The target is the PhnA protein N-terminal proteobacterial domain-containing protein.

Target sequence: MSIESIVKQRSGEQCELCTSTEGLSVYEVPASPDATAGSCVMVCEKCRSEIEDAETLDQNHWRCLNDSMWSQEPAVQVMAYRMLNRLASETWAQDLLDMMYLEEDTRQWAEKGMLSDEDKPRDVNGVELKKGDDVTIIKDLPVKGSSMVIKQGTAVRGISVTDDPKHIQGKVNGQTMFIIAEYCRKK

Starting binder sequence: SYFFLELIKYIKNYTLIYYLFLIMLKRAKSRAEKSYILMEVLRILRGRPQTKEVKELKEKFKKVAHKNI

This is the structural model for those sequences.
């Protein structure tokens, strides 16, 4: 069965967030650990447009999350969690967030997709740094807890990123270290 | 029922609180009522010292509710 067929059957051909039948489409939930039907949700046009809109949400529409937050489908749980976080200034949304339970893998998935552009590490030129990038150190950097100094011009290959947008991880002299992203230049 | 919510405010035995919570969930007649019960128990626990035991208990309550709502 195709992903679309599985999600149609699972959803009962209705939006898994608000139960509307208008303009249904399969939406792949960002930052998912795989590309399966379990990483997708059926959503109506209204939900999809508001998920994808960076600026405004109709909070009255999203009261549907009172019901959909209890879904047993991890992808639906992730979307409910993310949408409630976008609405967290509303007391009712914060109350629902406080009640959510996510298994560890589902919680990591949910939180991974919530990094904003401001939460992503950027090099000296404002270029986003991603896992696997190579960088050059732009100034001498003292290593915390050590007498070592990372010299200007040092190449760091195959970096890793974390939740902390101020730092990247990379190997220097065979040792993995946290390096301030702003003091890096992407090659 | 909501009578048990009032009792839980004065109970310090977390095993007893958990059993009262399960009783309230079993007696609840709707998802909205179950959700309200969870919300109120979590509010009571947030008013307590946030020890490791209390934090773990809040997660246990949410997990049980999620499996039963």
């Amino acid at each position: 069965m195709s992903i679309e067929s599985i999600v149609k059957q699972r959803s009962g051909e209705q939006c898994e967030l608000c139960t509307s039948t208008e303009g249904l489409s399969v939406y792949e939930v960002p930052a998912s650990p795989d590309a399966t039907a379990g990483s997708c949700v059926m959503v109506c046009e209204k939900c999809r447009s508001e998920i994808e809109d960076a600026e405004t949400l109709d909070q009255n529409h999203w009261r549907c999350l009172n019901d959909s937050m209890w879904s047993q489908e991890p992808a639906v749980q992730v979307m409910a969690y993310r949408m409630l976080n976008r609405l967290a200034s509303e007391t009712w949304a914060q109350d629902l967030l406080d009640m959510m339970y996510l298994e560890e893998d589902t919680r990591q998935w949910a939180e991974k997709g919530m990094l904003s552009d401001e939460d992503k590490p950027r090099d000296v030129n404002g270029v986003e740094l991603k896992k696997g990038d190579d960088v050059t150190i732009i100034k001498d950097l003292p290593v915390k807890g050590s007498s070592m100094v990372i010299k200007q011009g040092t190449a760091v290959r195959g970096i890793s990123v974390t939740d902390d947008p101020k730092h990247i991880q990379g190997k220097v002299n065979g040792q993995t270290m946290f390096i301030i992203a702003e003091y890096c230049r992407k090659k | 029922s909501y009578f048990f919510l009032e009792l839980i405010k004065y109970i310090k035995n977390y095993t007893l609180i958990y059993y009262l919570f399960l009783i309230m969930l079993k007696r609840a007649k709707s998802r909205a009522e179950k959700s309200y019960i969870l919300m109120e128990v979590l509010r009571i626990l947030r008013g307590r010292p946030q020890t490791k035991e209390v934090k773990e208990l809040k997660e246990k309550f949410k997990k049980v509710a999620h499996k039963n709502i």

All structures and binding outcomes here are predictions from modeled complexes, not measurements.

## Round 1

The binder bearing R31G+S35G+L42F is predicted to underperform the starting design. The binder's Arg31 forms a salt bridge and a hydrogen bond with target Asp67; Gly31 gives up both and makes a backbone hydrogen bond to target Trp70. Binder Gly35 only grazes that tryptophan, where Ser35 rests against it, while Phe42 keeps Leu42's contact with target Met99. The lost contacts may be responsible, and two glycines could also loosen the binder's third helix. The starting design stays.

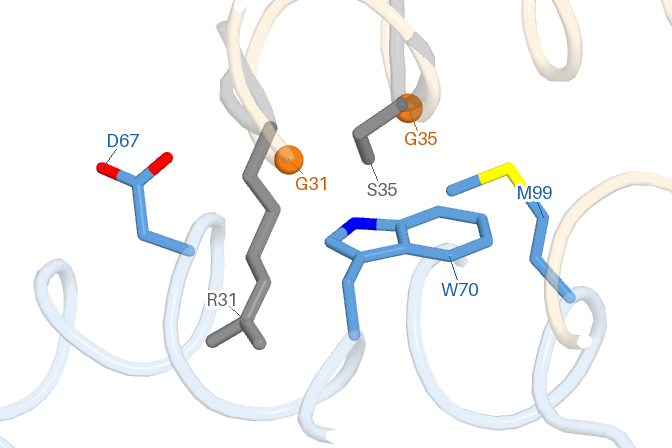
R31G+S35G near target Asp67, Trp70 and Met99, with old side chains in gray, new ones in orange and target residues in blue. Only one of the repeated predictions is pictured each time, with dashes for its possible hydrogen bonds; some don't hold up in repeat predictions, and the text doesn't count them.

## Round 2

M39Y+R46Y+H66N is expected to weaken the complex greatly. The variant has no reliable placement, so only the old contacts offer clues. Binder Met39 lies against target Asp95 and Met99, and Arg46 pairs with target Asp98. Binder His66 touches target Trp70 and Tyr101 while hydrogen bonding to Ser71, Gln72 and Gln77, a double role that the smaller asparagine may not fill. Nothing is kept.

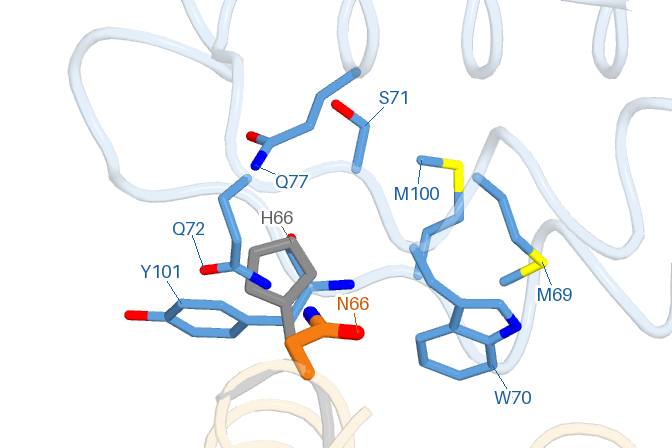
H66N overlaid on the earlier pose, among target Trp70, Ser71, Gln72, Gln77 and Tyr101.

## Round 3

The L38V+M39I+R46K+E59Y variant is one to drop, with far worse predicted binding. Binder Leu38 and Met39 originally cover target Met99. Valine and isoleucine branch close to the backbone and suit helices less well, which might disturb that cover, but the new pose is too uncertain to tell.

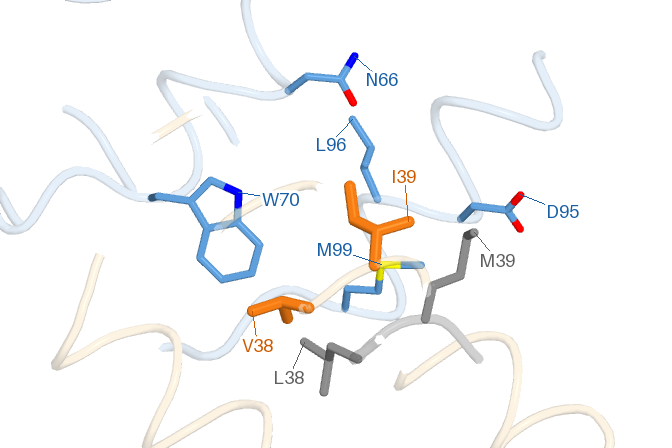
L38V+M39I beside target Trp70, Asp95 and Met99.

## Round 4

K62Y+K63F+H66L seems to hurt modeled binding severely. On the binder's fourth helix, both aromatics reach more of the target than the lysines do: Tyr62 adds target Trp70 and Met100, and Phe63 adds target Leu102 and Glu103. Binder Leu66, however, loses histidine's hydrogen bonds to target Ser71 and Gln77 and its contact with Tyr101. Extra packing apparently cannot replace that network, although no mutation is tested alone. The starting design remains the best design so far.

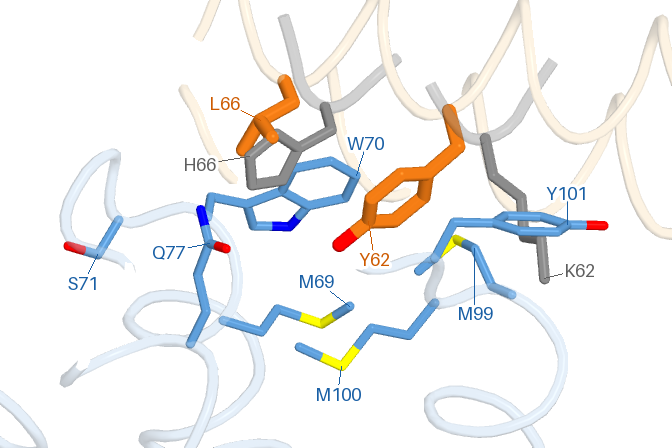
K62Y+H66L with target Trp70, Ser71, Gln77, Met99 and Tyr101.

## Round 5

In predicted binding, L42N+R43F+K62F makes the binder far inferior to the best design so far. No dependable complex emerges, and the set is discarded. Binder Leu42 and Lys62 normally lean on target Met99, and Arg43 pairs with target Asp95. One possible cost is placing a polar asparagine beside the hydrophobic methionine.

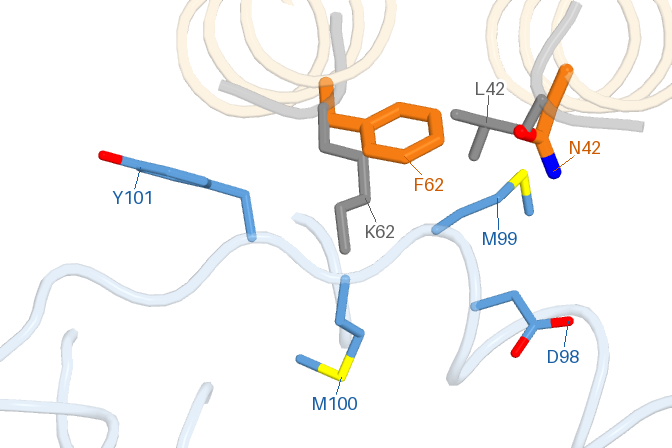
L42N+K62F near target Asp98, Met99 and Tyr101.

## Round 6

Given R31K+L42Q+E59R+H66R, computed binding drops sharply. The model cannot settle on a binding mode, and the mutations are left behind. A long, charged arginine plausibly fits poorly where the binder's compact His66 ring meets target Trp70 and Tyr101, though the other mutations could matter as much.

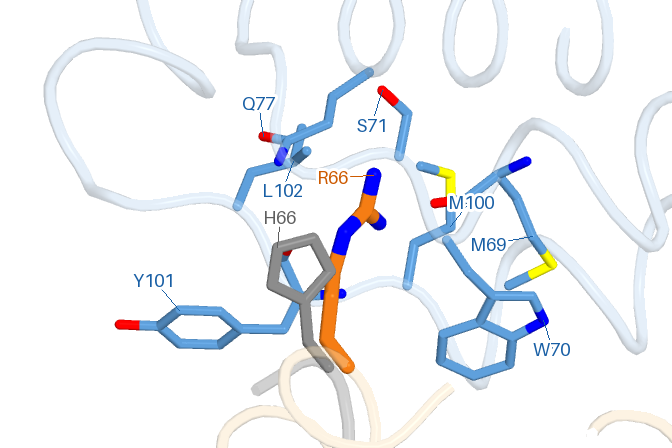
H66R overlaid on the earlier pose, near target Trp70, Ser71, Gln77 and Tyr101.

## Round 7

The binder bearing M39W+L42E+R43N+K63R is predicted to fall far short of the best design so far. Its position on the target is unresolved, and it is set aside. Judging from the old contacts, bulky tryptophan and charged glutamate may both be awkward against target Met99, and the glutamate could be repelled by nearby target Asp98.

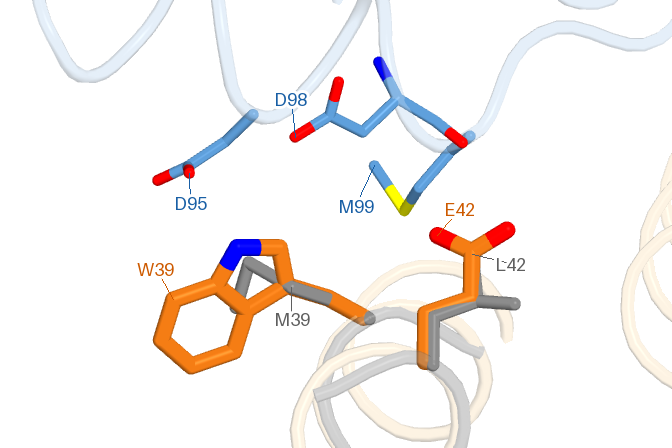
M39W+L42E overlaid on the earlier pose, facing target Asp95, Asp98 and Met99.

## Round 8

R31Q+R43H+R46E+K62V is expected to leave the complex much weaker. It removes the binder arginines that pair with target Asp67, Asp95 and Asp98, reversing the charge opposite the last. A poorer match to this acidic surface is a reasonable guess, with no trustworthy pose to confirm it. The starting design stands.

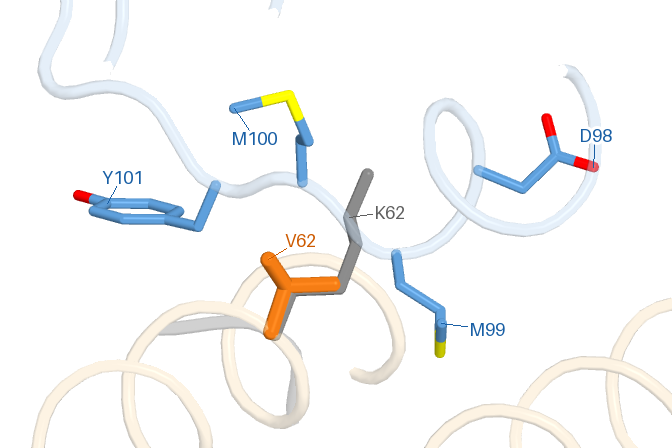
K62V overlaid on the earlier pose, beside target Asp98, Met99 and Tyr101.

## Round 9

The S35Q+L42Q+A65E+I69V variant is rejected, as its modeled binding is far worse. Binder Ser35, Ala65 and Ile69 all border target Trp70, where larger polar groups at positions 35 and 65 may be hard to accommodate. Binder Leu42 also turns polar again. The new contacts cannot be modeled with confidence.

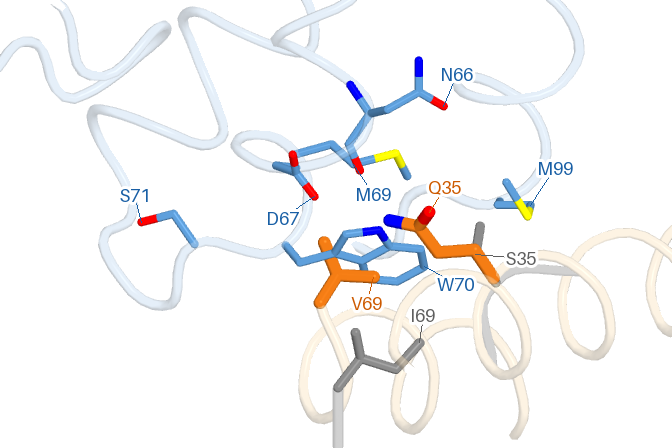
S35Q+I69V overlaid on the earlier pose, around target Asp67, Trp70 and Met99.

## Round 10

R46H+E59L+K62N+I69A appears to do great harm to predicted binding. The shorter side chains may no longer reach the old partners: target Asp98 for binder position 46, Met99 and Tyr101 for 62, and Trp70 for 69. The variant finds no convincing placement to check this against, and it is not retained.

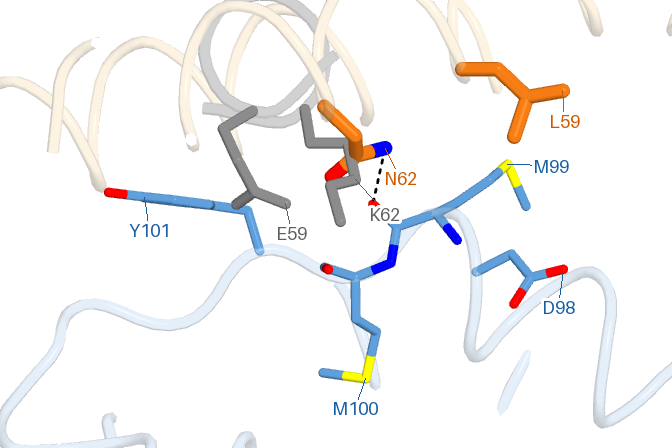
E59L+K62N near target Asp98, Met99 and Tyr101.

## Round 11

By the prediction, L38F+K62L+H66L makes the binder much inferior to the best design so far. Its binding geometry is uncertain. As in round 4, leucine cannot supply the side-chain hydrogen bonds of binder His66, and Phe38 might crowd target Trp70 and Met99. The starting design again goes forward.

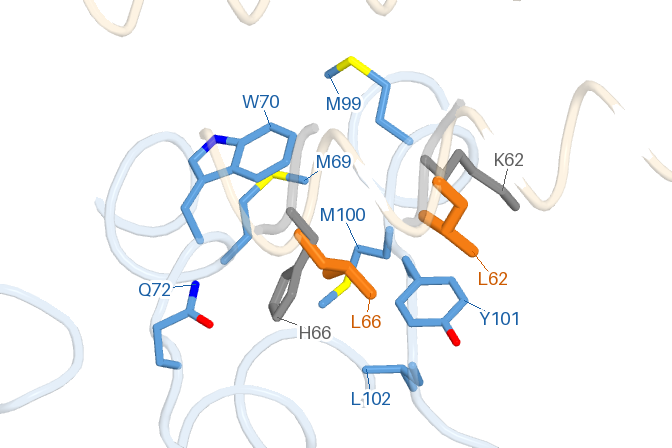
K62L+H66L overlaid on the earlier pose, with target Trp70, Gln72, Met99 and Tyr101.

## Round 12

With L16I+M39L+E40Q+K62R, predicted binding rises. Binder Arg62 preserves lysine's packing against target Met99 and Tyr101, and adds a salt bridge to target Asp98 and a hydrogen bond to its backbone. Binder Leu39 takes over methionine's contacts with target Asp95 and Met99, while positions 16 and 40 make no lasting contact before or after.

Elsewhere, binder Glu59 settles against target Tyr101, Arg31 loses its hydrogen bond to the target's Asp67 backbone, and Leu38 slips off target Trp70. Arginine's reach and hydrogen bond donors at position 62 offer the likeliest explanation for the gain, but that mutation is not isolated. All four are carried forward in the new best design so far.

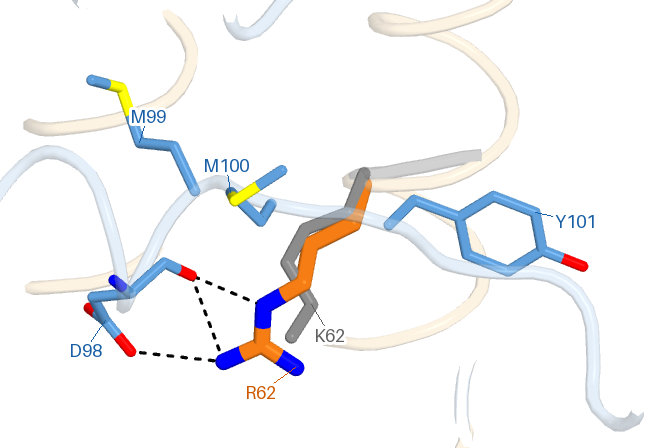
K62R with target Asp98, Met99, Met100 and Tyr101.

## Round 13

The binder bearing F3H+I11T+R43K is predicted to perform about like the best design so far. Binder positions 3 and 11 have no steady partner on the target. Lys43 only brushes target Asp95, giving up Arg43's salt bridge, which suggests that this pairing contributes little. The round 12 design stays.

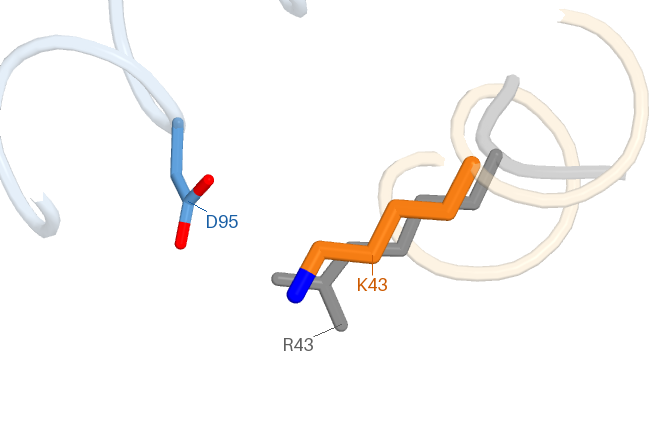
R43K opposite target Asp95.

## Round 14

R31M+L39F+E59L is expected to weaken the complex. Binder Met31 still touches target Trp70 but cannot form a salt bridge with Asp67, while binder Phe39 and Leu59 keep their predecessors' partners. Binder Ser35 and Leu38 gain contact with target Trp70, but Arg62 leaves target Tyr101 and Arg43 parts from target Asp95. The missing Asp67 bridge echoes round 1 and is a plausible cause. These mutations are dropped.

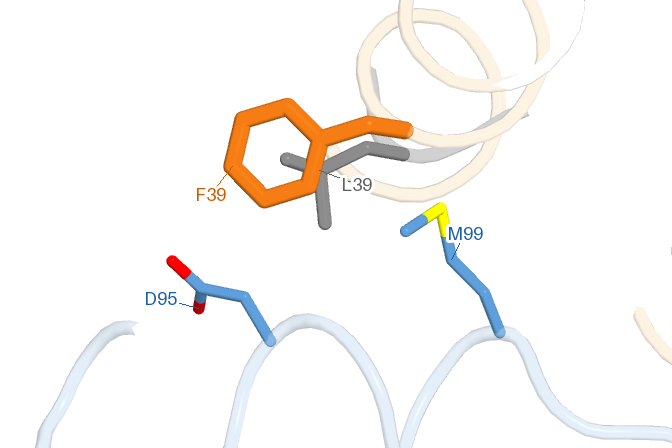
L39F against target Asp95 and Met99.

## Round 15

The S35A+R43M+I69M variant is a keeper, predicted to bind better than the best design so far. Binder Ser35 by now only skims target Trp70 and Met99, whereas Ala35, nonpolar and well suited to a helix, nestles against Met99. Binder Met69 maintains isoleucine's contact with target Trp70, and Arg31 regains its hydrogen bond to the target's Asp67 backbone. Binder Met43 has no stable contact, further suggesting that the bridge to target Asp95 is dispensable. The gain cannot be assigned to any one mutation.

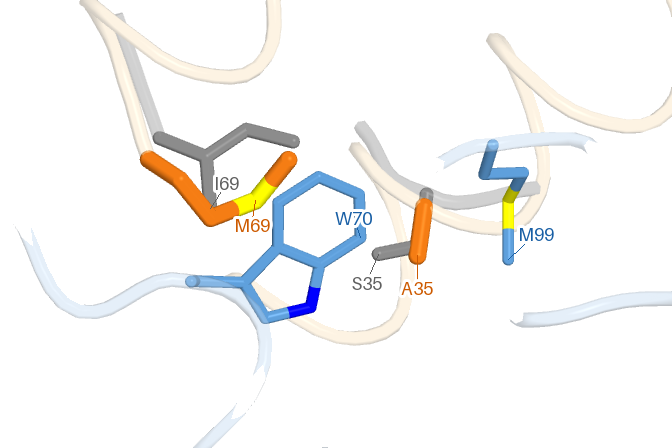
S35A+I69M beside target Trp70 and Met99.

## What the predictions favor

The best design overall combines rounds 12 and 15, giving L16I+S35A+M39L+E40Q+R43M+K62R+I69M. It is predicted to bind far better than the start, with a confidently modeled interface.

Final binder sequence: SYFFLELIKYIKNYTIIYYLFLIMLKRAKSRAEKAYILLQVLMILRGRPQTKEVKELKEKFRKVAHKNM

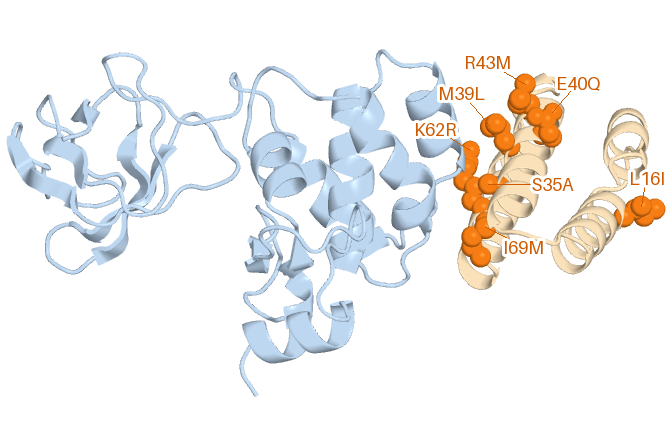
The final complex, with the target in pale blue, the binder in pale orange and side chains that differ from the start as orange spheres.

The predictions favor aliphatic side chains over the target's Trp70 and Met99. Binder Ala35, Leu38, Leu39 and Leu42 surround the methionine, while Leu38 and Met69 meet the tryptophan. Binder position 66 appears to want histidine, which combines ring packing with hydrogen bonds; every variant replacing it fares far worse, though always with other mutations present.

Around this center, the models favor long, charged side chains that complement the target. Binder Arg31 engages target Asp67, Arg46 bridges to target Asp98, Arg62 hydrogen bonds to that aspartate's backbone, and Glu59 pairs with target Arg107. Binder Glu59, Arg62 and Lys63 also line target Tyr101. Position 43 does not seem to need a charge.

Since the mutations come in groups, the cautions are inferences: avoid polar residues at binder position 42, glycines in the third helix, replacing Arg31 or Arg46, and trading His66's hydrogen bonds for hydrophobic bulk.